Researcher: The target is the iron-sulfur cluster insertion protein ErpA: MKVTLPQTAIDVLKEILNENEDKPKYIRVYFAGFGCSGAFFALALDDKKDTDLEYETNGLKFIMDKVEYAEYGDITIADTGHGFLISVENMPKGGCSCDSGCTGCDN

The starting minibinder is: SSFRERLLERRLEALMRRMNRAHRRIAKRLGRNVIPAGFSFEQLADFMSNFLREPEVDPNDPDTRLLRRLLREYKRVLREYMRAVAARANQ

This is the structural model for those sequences.
Amino acid sequence: MKVTLPQTAIDVLKEILNENEDKPKYIRVYFAGFGCSGAFFALALDDKKDTDLEYETNGLKFIMDKVEYAEYGDITIADTGHGFLISVENMPKGGCSCDSGCTGCDN
Amino acid sequence: SSFRERLLERRLEALMRRMNRAHRRIAKRLGRNVIPAGFSFEQLADFMSNFLREPEVDPNDPDTRLLRRLLREYKRVLREYMRAVAARANQ
Repeated sequence: MKVTLPQTAIDVLKEILNENEDKPKYIRVYFAGFGCSGAFFALALDDKKDTDLEYETNGLKFIMDKVEYAEYGDITIADTGHGFLISVENMPKGGCSCDSGCTGCDN
Repeated sequence: SSFRERLLERRLEALMRRMNRAHRRIAKRLGRNVIPAGFSFEQLADFMSNFLREPEVDPNDPDTRLLRRLLREYKRVLREYMRAVAARANQ
């Protein structure tokens, strides 16, 4: 398992962990489903499970379900200034777009 | 970014903080330790929409009603923000 991310993302994630010191200390990467812009992956603070792979960099511990990692591959995180854009080597195709009138994006 | 874009960004950030607080209260009552992090403006709308559709989320809970109201306003402001960004890019 490998996660690539810039220093700005590292700094933000460290701040999030510091603000949640009584919370889970692992950063889970997971497929969050399909949103307005297609497939998206997300981050969450969570506990490590026996089914997880782990990758540590810059004092951050990333976890991902090993079946998901086998499907999607290595992870790249980009800082957009208003959140993270998470890419994987094998991005799932499909989903719906809010621009196309997808009911999941409207009230 | 223009003055209008900055105003809309500040509004989105304020709504995001309120939505996150309401979400945390509901999630805690559901016994959940998972803390979602790092969403873009659009991803947060998708996340909260999906969360509000979960069967375990009580539609009559005051926090659920608040979150639903905040999300409607958030989506409205987000559409205006995206239009302003698109308009600037075309000029």

Modeller: Every structure and outcome here comes from prediction, not from measurement.

Researcher: What does V34I do in the binder's loop?

Modeller: Computed binding goes up, and this variant becomes the reference. Val34 only grazes target Ala44, Leu45 and Asp46, whereas Ile34 rests against Ala44 and Asp46, so the extra carbon probably improves the fit. Binder Asn50 also gains a hydrogen bond to the backbone of target Ala32.

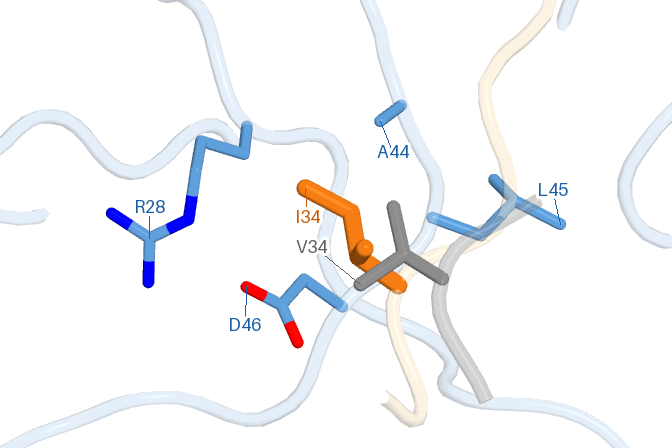
V34I beside target Ala44, Leu45 and Asp46, with the old side chain gray, the new one orange and target residues blue. Here and below, any dashes link polar atoms that lie close in one sampled model; a bond that most other predictions lack is treated as absent in the text.

Researcher: And P36E, in the same loop?

Modeller: It is predicted to weaken binding, so Pro36 stays. Proline lightly touches target Tyr30, Leu43 and Ala44, while glutamate finds no lasting partner. Binder Ile35 gains contact with target Leu45, but Ile34 loses target Asp46. Proline's rigid ring may help shape the loop.

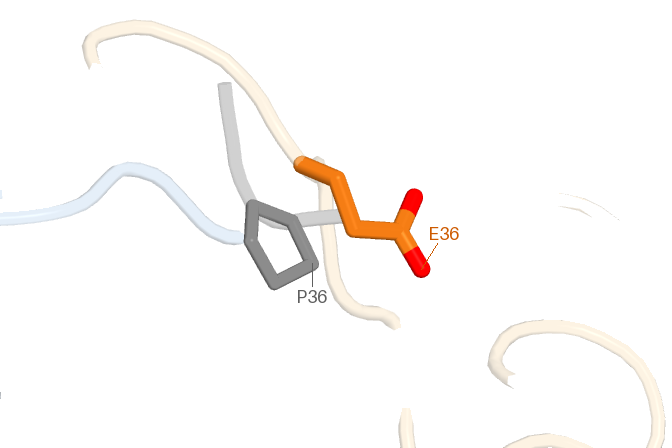
P36E, with the old binder superimposed on the new pose and no target residue near enough to draw.

Researcher: What about the shorter acid, P36D?

Modeller: Computed binding goes down, and the reference is unchanged. This variant cannot be placed reliably on the target, so contacts offer no explanation.

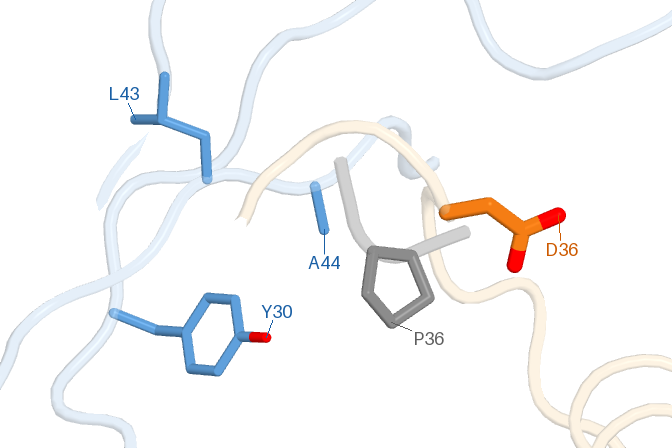
P36D superimposed on the earlier design's pose, beside target Tyr30, Leu43 and Ala44.

Researcher: How does S40I fare?

Modeller: It is expected to enhance affinity greatly, and it joins the reference. Ser40, in the binder's loop, only skims target His82, Gly83 and Phe84. Ile40 settles against target Thr80, Gly83, Phe84 and Leu85, suggesting that a branched side chain suits this spot. Elsewhere, binder Glu9 gains packing and a hydrogen bond with target His82, while binder Gln43 and Asn50 lose their hydrogen bonds to the backbones of target Phe84 and Ala32.

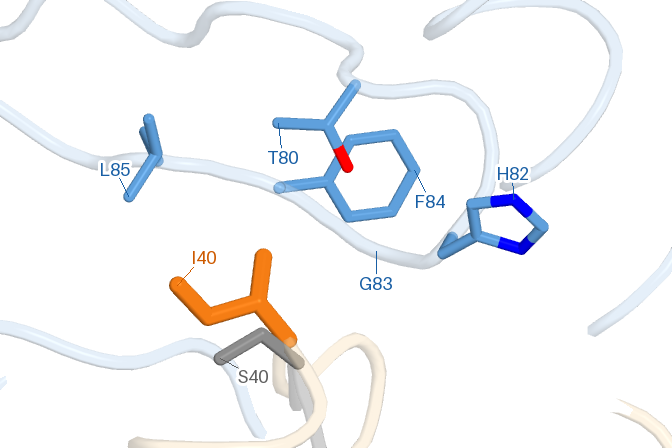
S40I among target Thr80, His82, Gly83, Phe84 and Leu85.

Researcher: What happens with Q43R, in the second helix?

Modeller: Computed binding goes down sharply, so Gln43 is kept. Both side chains lie against target Phe40, and arginine adds a hydrogen bond to the backbone of target Ala39. Those contacts don't explain the drop, though arginine's length or charge may fit poorly.

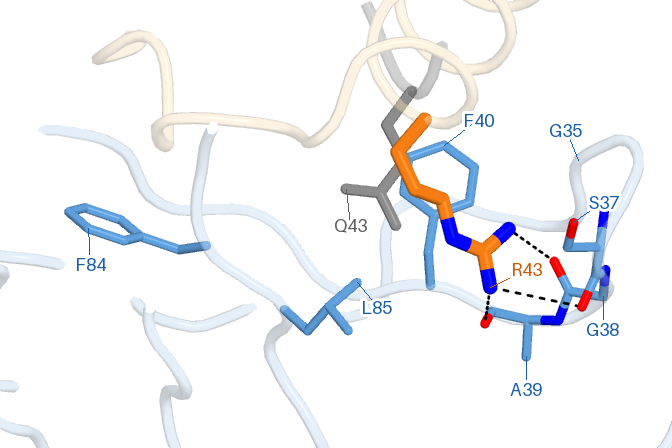
Q43R near target Ala39, Phe40 and Phe84.

Researcher: And E13S, in the first helix?

Modeller: Predicted binding is about the same, and Glu13 remains. Glutamate only brushes target His82 and serine makes no consistent contact, so that touch seems to matter little.

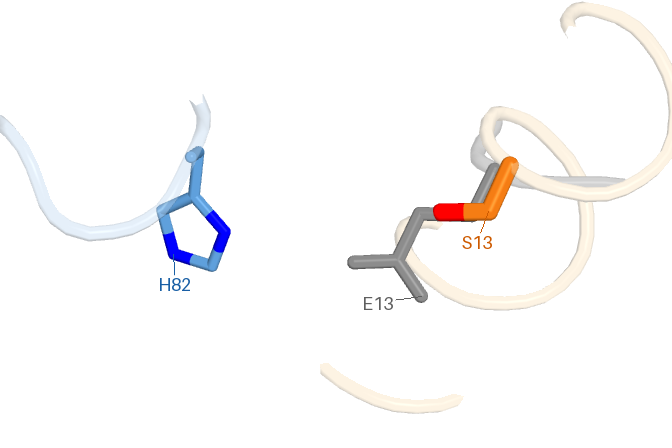
E13S beside target His82.

Researcher: What does the step to R24K bring?

Modeller: It is expected to reduce affinity, so the reference keeps Arg24. Either side chain puts a positive charge from the first helix near target Lys23. With that unchanged, the contacts leave the loss unexplained.

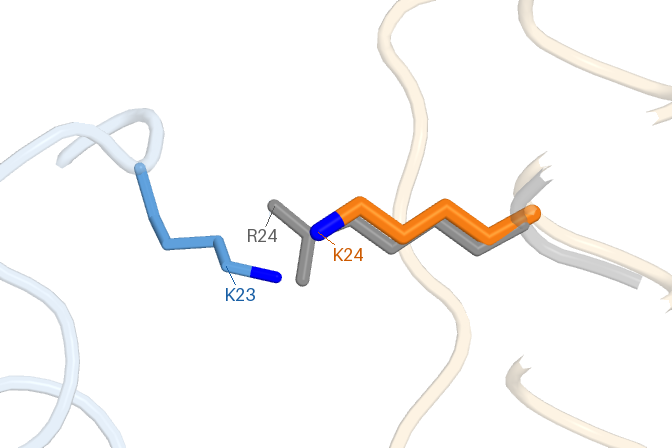
R24K beside target Lys23.

Researcher: How about D46I, in the second helix?

Modeller: This mutation is predicted to weaken binding and is set aside. Binder Asp46 lies against target Gly35 and Phe40 and hydrogen-bonds to the backbone of Cys36. Isoleucine keeps the packing and reaches target Gly104, and binder Asn33 gains contact with target Pro24. But a hydrocarbon side chain cannot form that hydrogen bond, which may outweigh the gains.

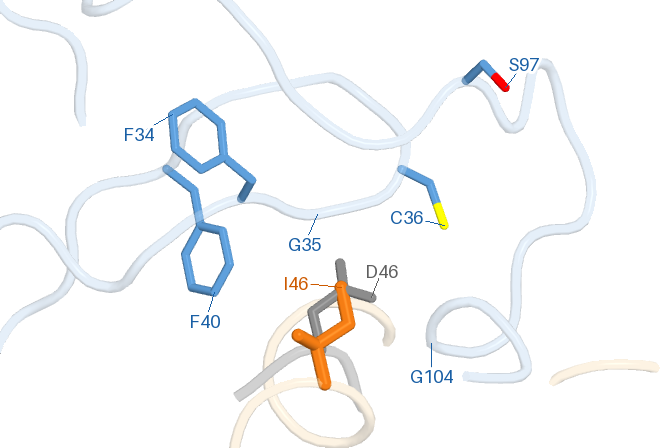
D46I among target Gly35, Cys36, Phe40 and Gly104.

Researcher: Back in the loop, what does I34R do?

Modeller: It is predicted to strengthen binding, and Arg34 replaces Ile34 in the reference. Arginine preserves the packing against target Ala44 and Asp46, extends to Tyr30 and forms a salt bridge with that same Asp46. Its long stem and charged tip apparently more than offset sitting near the target's positive Arg28 and Lys49.

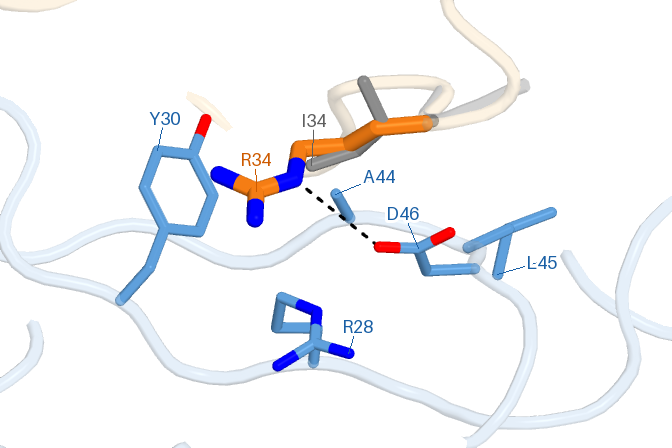
I34R beside target Arg28, Tyr30, Ala44 and Asp46.

Researcher: And D46L on the binder?

Modeller: Computed binding goes down, so aspartate stays. Leucine makes only glancing contact with target Phe34, Gly35, Phe40 and Cys105. Like isoleucine, it lacks the bond to target Cys36, a plausible shared cause. Binder Glu13 gains a hydrogen bond to target His82, but binder Arg34, Ile40 and Asn50 lose their respective contacts with target Tyr30, Thr80 and the Phe34 backbone.

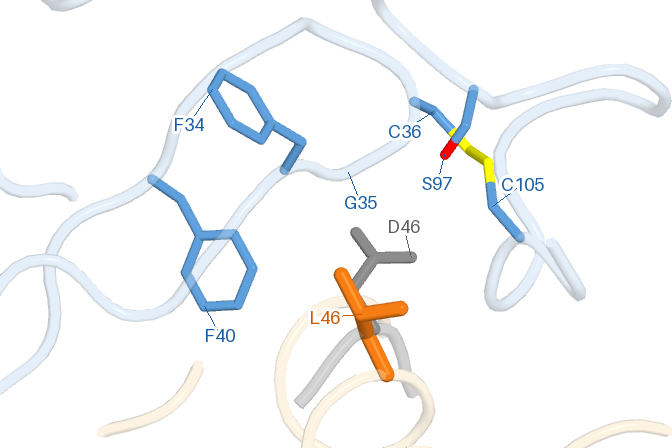
D46L among target Phe34, Gly35, Cys36, Phe40 and Cys105.

Researcher: What comes of F41N, in the second helix?

Modeller: It is expected to reduce affinity greatly, and Phe41 is retained. Its ring leans on target His82, whereas the smaller, polar asparagine hardly reaches His82 or Gly83. Binder Ile40 also loses target Thr80. A broad ring probably covers the histidine better.

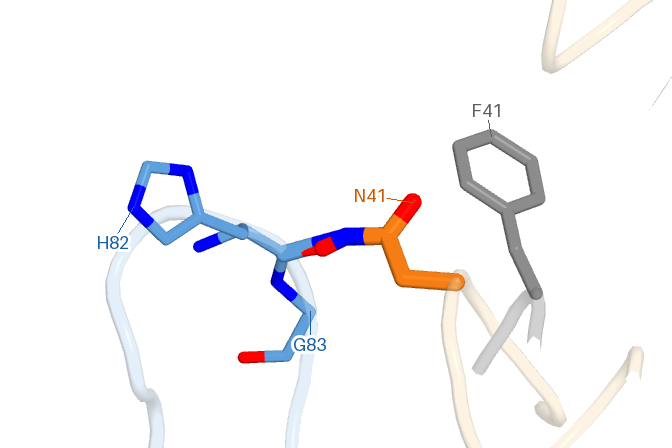
F41N beside target His82 and Gly83.

Researcher: And S49Y, further along that helix?

Modeller: Computed binding hardly moves, so Ser49 stays. Serine grazes target Asp99, while tyrosine lies against Cys98 and Asp99. The added contact brings no evident benefit.

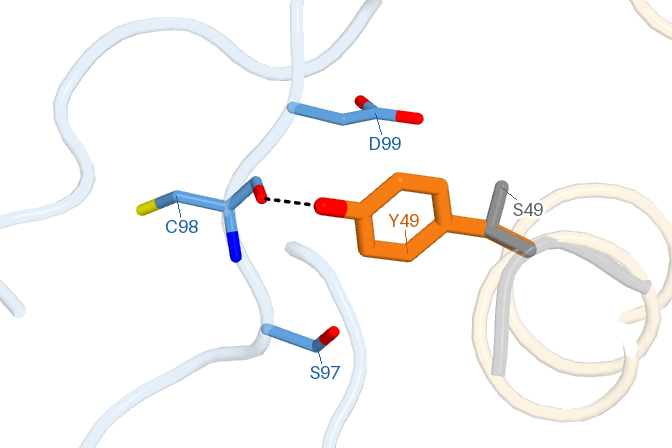
S49Y near target Ser97, Cys98 and Asp99.

Researcher: What about P36W in the loop?

Modeller: It is predicted to weaken binding severely, and the reference stands. Tryptophan turns proline's light touches into packing against target Tyr30 and Ala44, plus a hydrogen bond to Tyr30. Binder Ile35 also gains target Leu45. However, binder Asn33 loses its hydrogen bond to target Asp47, and Arg34 loses target Tyr30. As with glutamate, replacing proline may unsettle its neighbours.

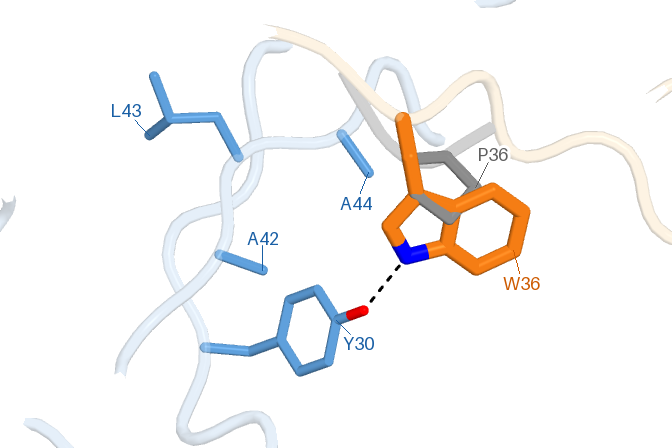
P36W beside target Tyr30, Leu43 and Ala44.

Researcher: How does the step to I40T turn out?

Modeller: Expected affinity is essentially unchanged, and Ile40 is kept. Threonine retains packing only with target Gly83, while binder Gln43 regains its hydrogen bond to the backbone of target Phe84. That bond may compensate. Alternatively, what counts may be branching next to the backbone, which threonine and isoleucine share and serine lacks.

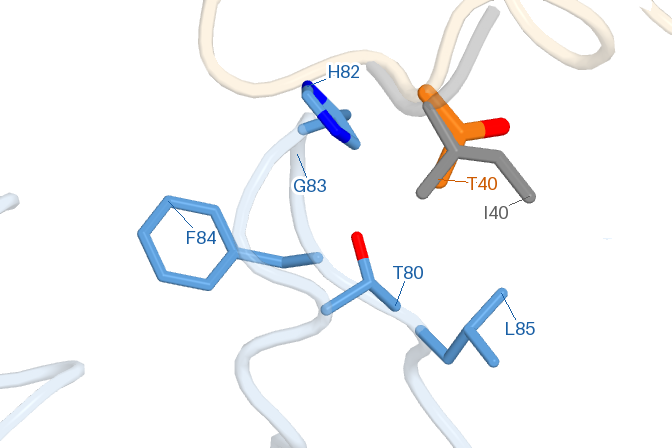
I40T among target Thr80, Gly83, Phe84 and Leu85.

Researcher: And F39Y, next door in the loop?

Modeller: Computed binding goes down steeply, so Phe39 remains. Both rings rest on target Ala42, and tyrosine adds contact with target Phe40 and a hydrogen bond to Tyr30. These gains don't account for the result; perhaps the hydroxyl is costly to bury.

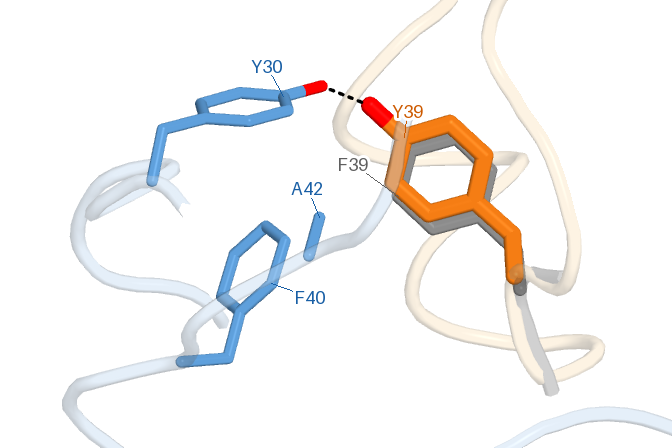
F39Y beside target Tyr30, Phe40 and Ala42.

Researcher: What does N33V do?

Modeller: The mutation is expected to reduce affinity by a large margin and is not carried forward. Asn33, in the binder's loop, hydrogen-bonds to target Asp47, which valine's side chain cannot do. That explanation is tentative, because the variant's placement on the target is uncertain.

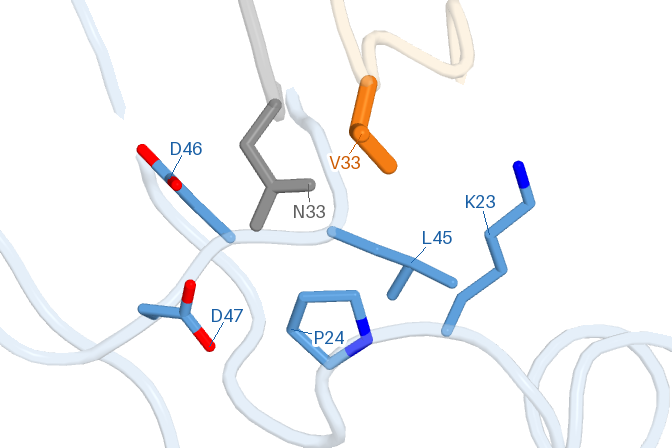
N33V near target Lys23, Pro24 and Asp47.

Researcher: And Q43S?

Modeller: It is predicted to weaken binding greatly, so Gln43 stays. Serine still contacts target Phe40, and binder Phe47 now does too, so the contacts give no clear cause. Since arginine also fares badly, glutamine's particular length and neutral amide may matter.

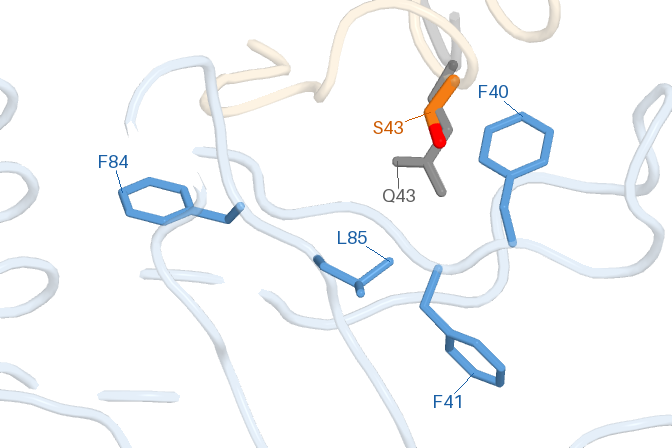
Q43S near target Phe40, Phe41, Phe84 and Leu85.

Researcher: Which design ranks highest overall?

Modeller: The one carrying V34R and S40I, whose computed binding is far above the start's: SSFRERLLERRLEALMRRMNRAHRRIAKRLGRNRIPAGFIFEQLADFMSNFLREPEVDPNDPDTRLLRRLLREYKRVLREYMRAVAARANQ

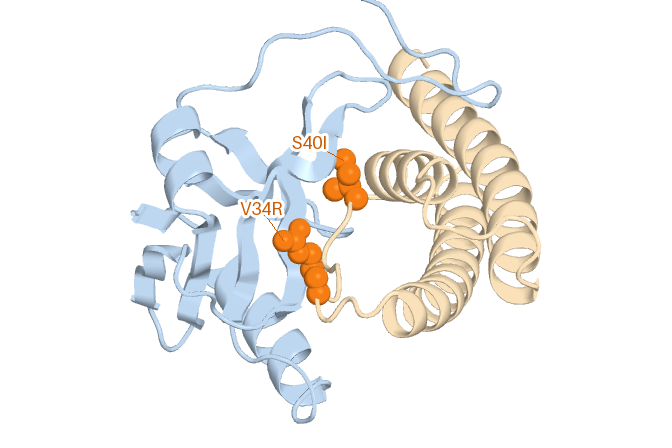
The final complex, with the target pale blue, the binder pale orange and the side chains changed by V34R and S40I as orange spheres.

Researcher: So what does ErpA want from a binder?

Modeller: The predictions favor a loop lying along the target's strands. In the confidently modelled final interface, binder Ile35, Ala37 and Gly38 pair backbone to backbone with target Leu45, Leu43 and Phe84. Binder position 34 does best with arginine, which combines packing with a salt bridge to target Asp46. Position 40 favors a branched side chain near target Gly83, with isoleucine and threonine about equal.

They also favor keeping the binder's Asn33 for target Asp47, Phe39 over target Ala42, Phe41 against target His82, Gln43 against target Phe40, and Asp46 bonded to the backbone of target Cys36. Binder Pro36 and Arg24 are worth keeping too, while the mutations at 13 and 49 make little difference.

They argue against acids or tryptophan at 36, aliphatic side chains at 33 or 46, tyrosine at 39, asparagine at 41, and arginine or serine at 43. Extra contact alone is a poor guide: Trp36, Tyr39 and Arg43 each form a new hydrogen bond with the target, yet computed binding goes down sharply.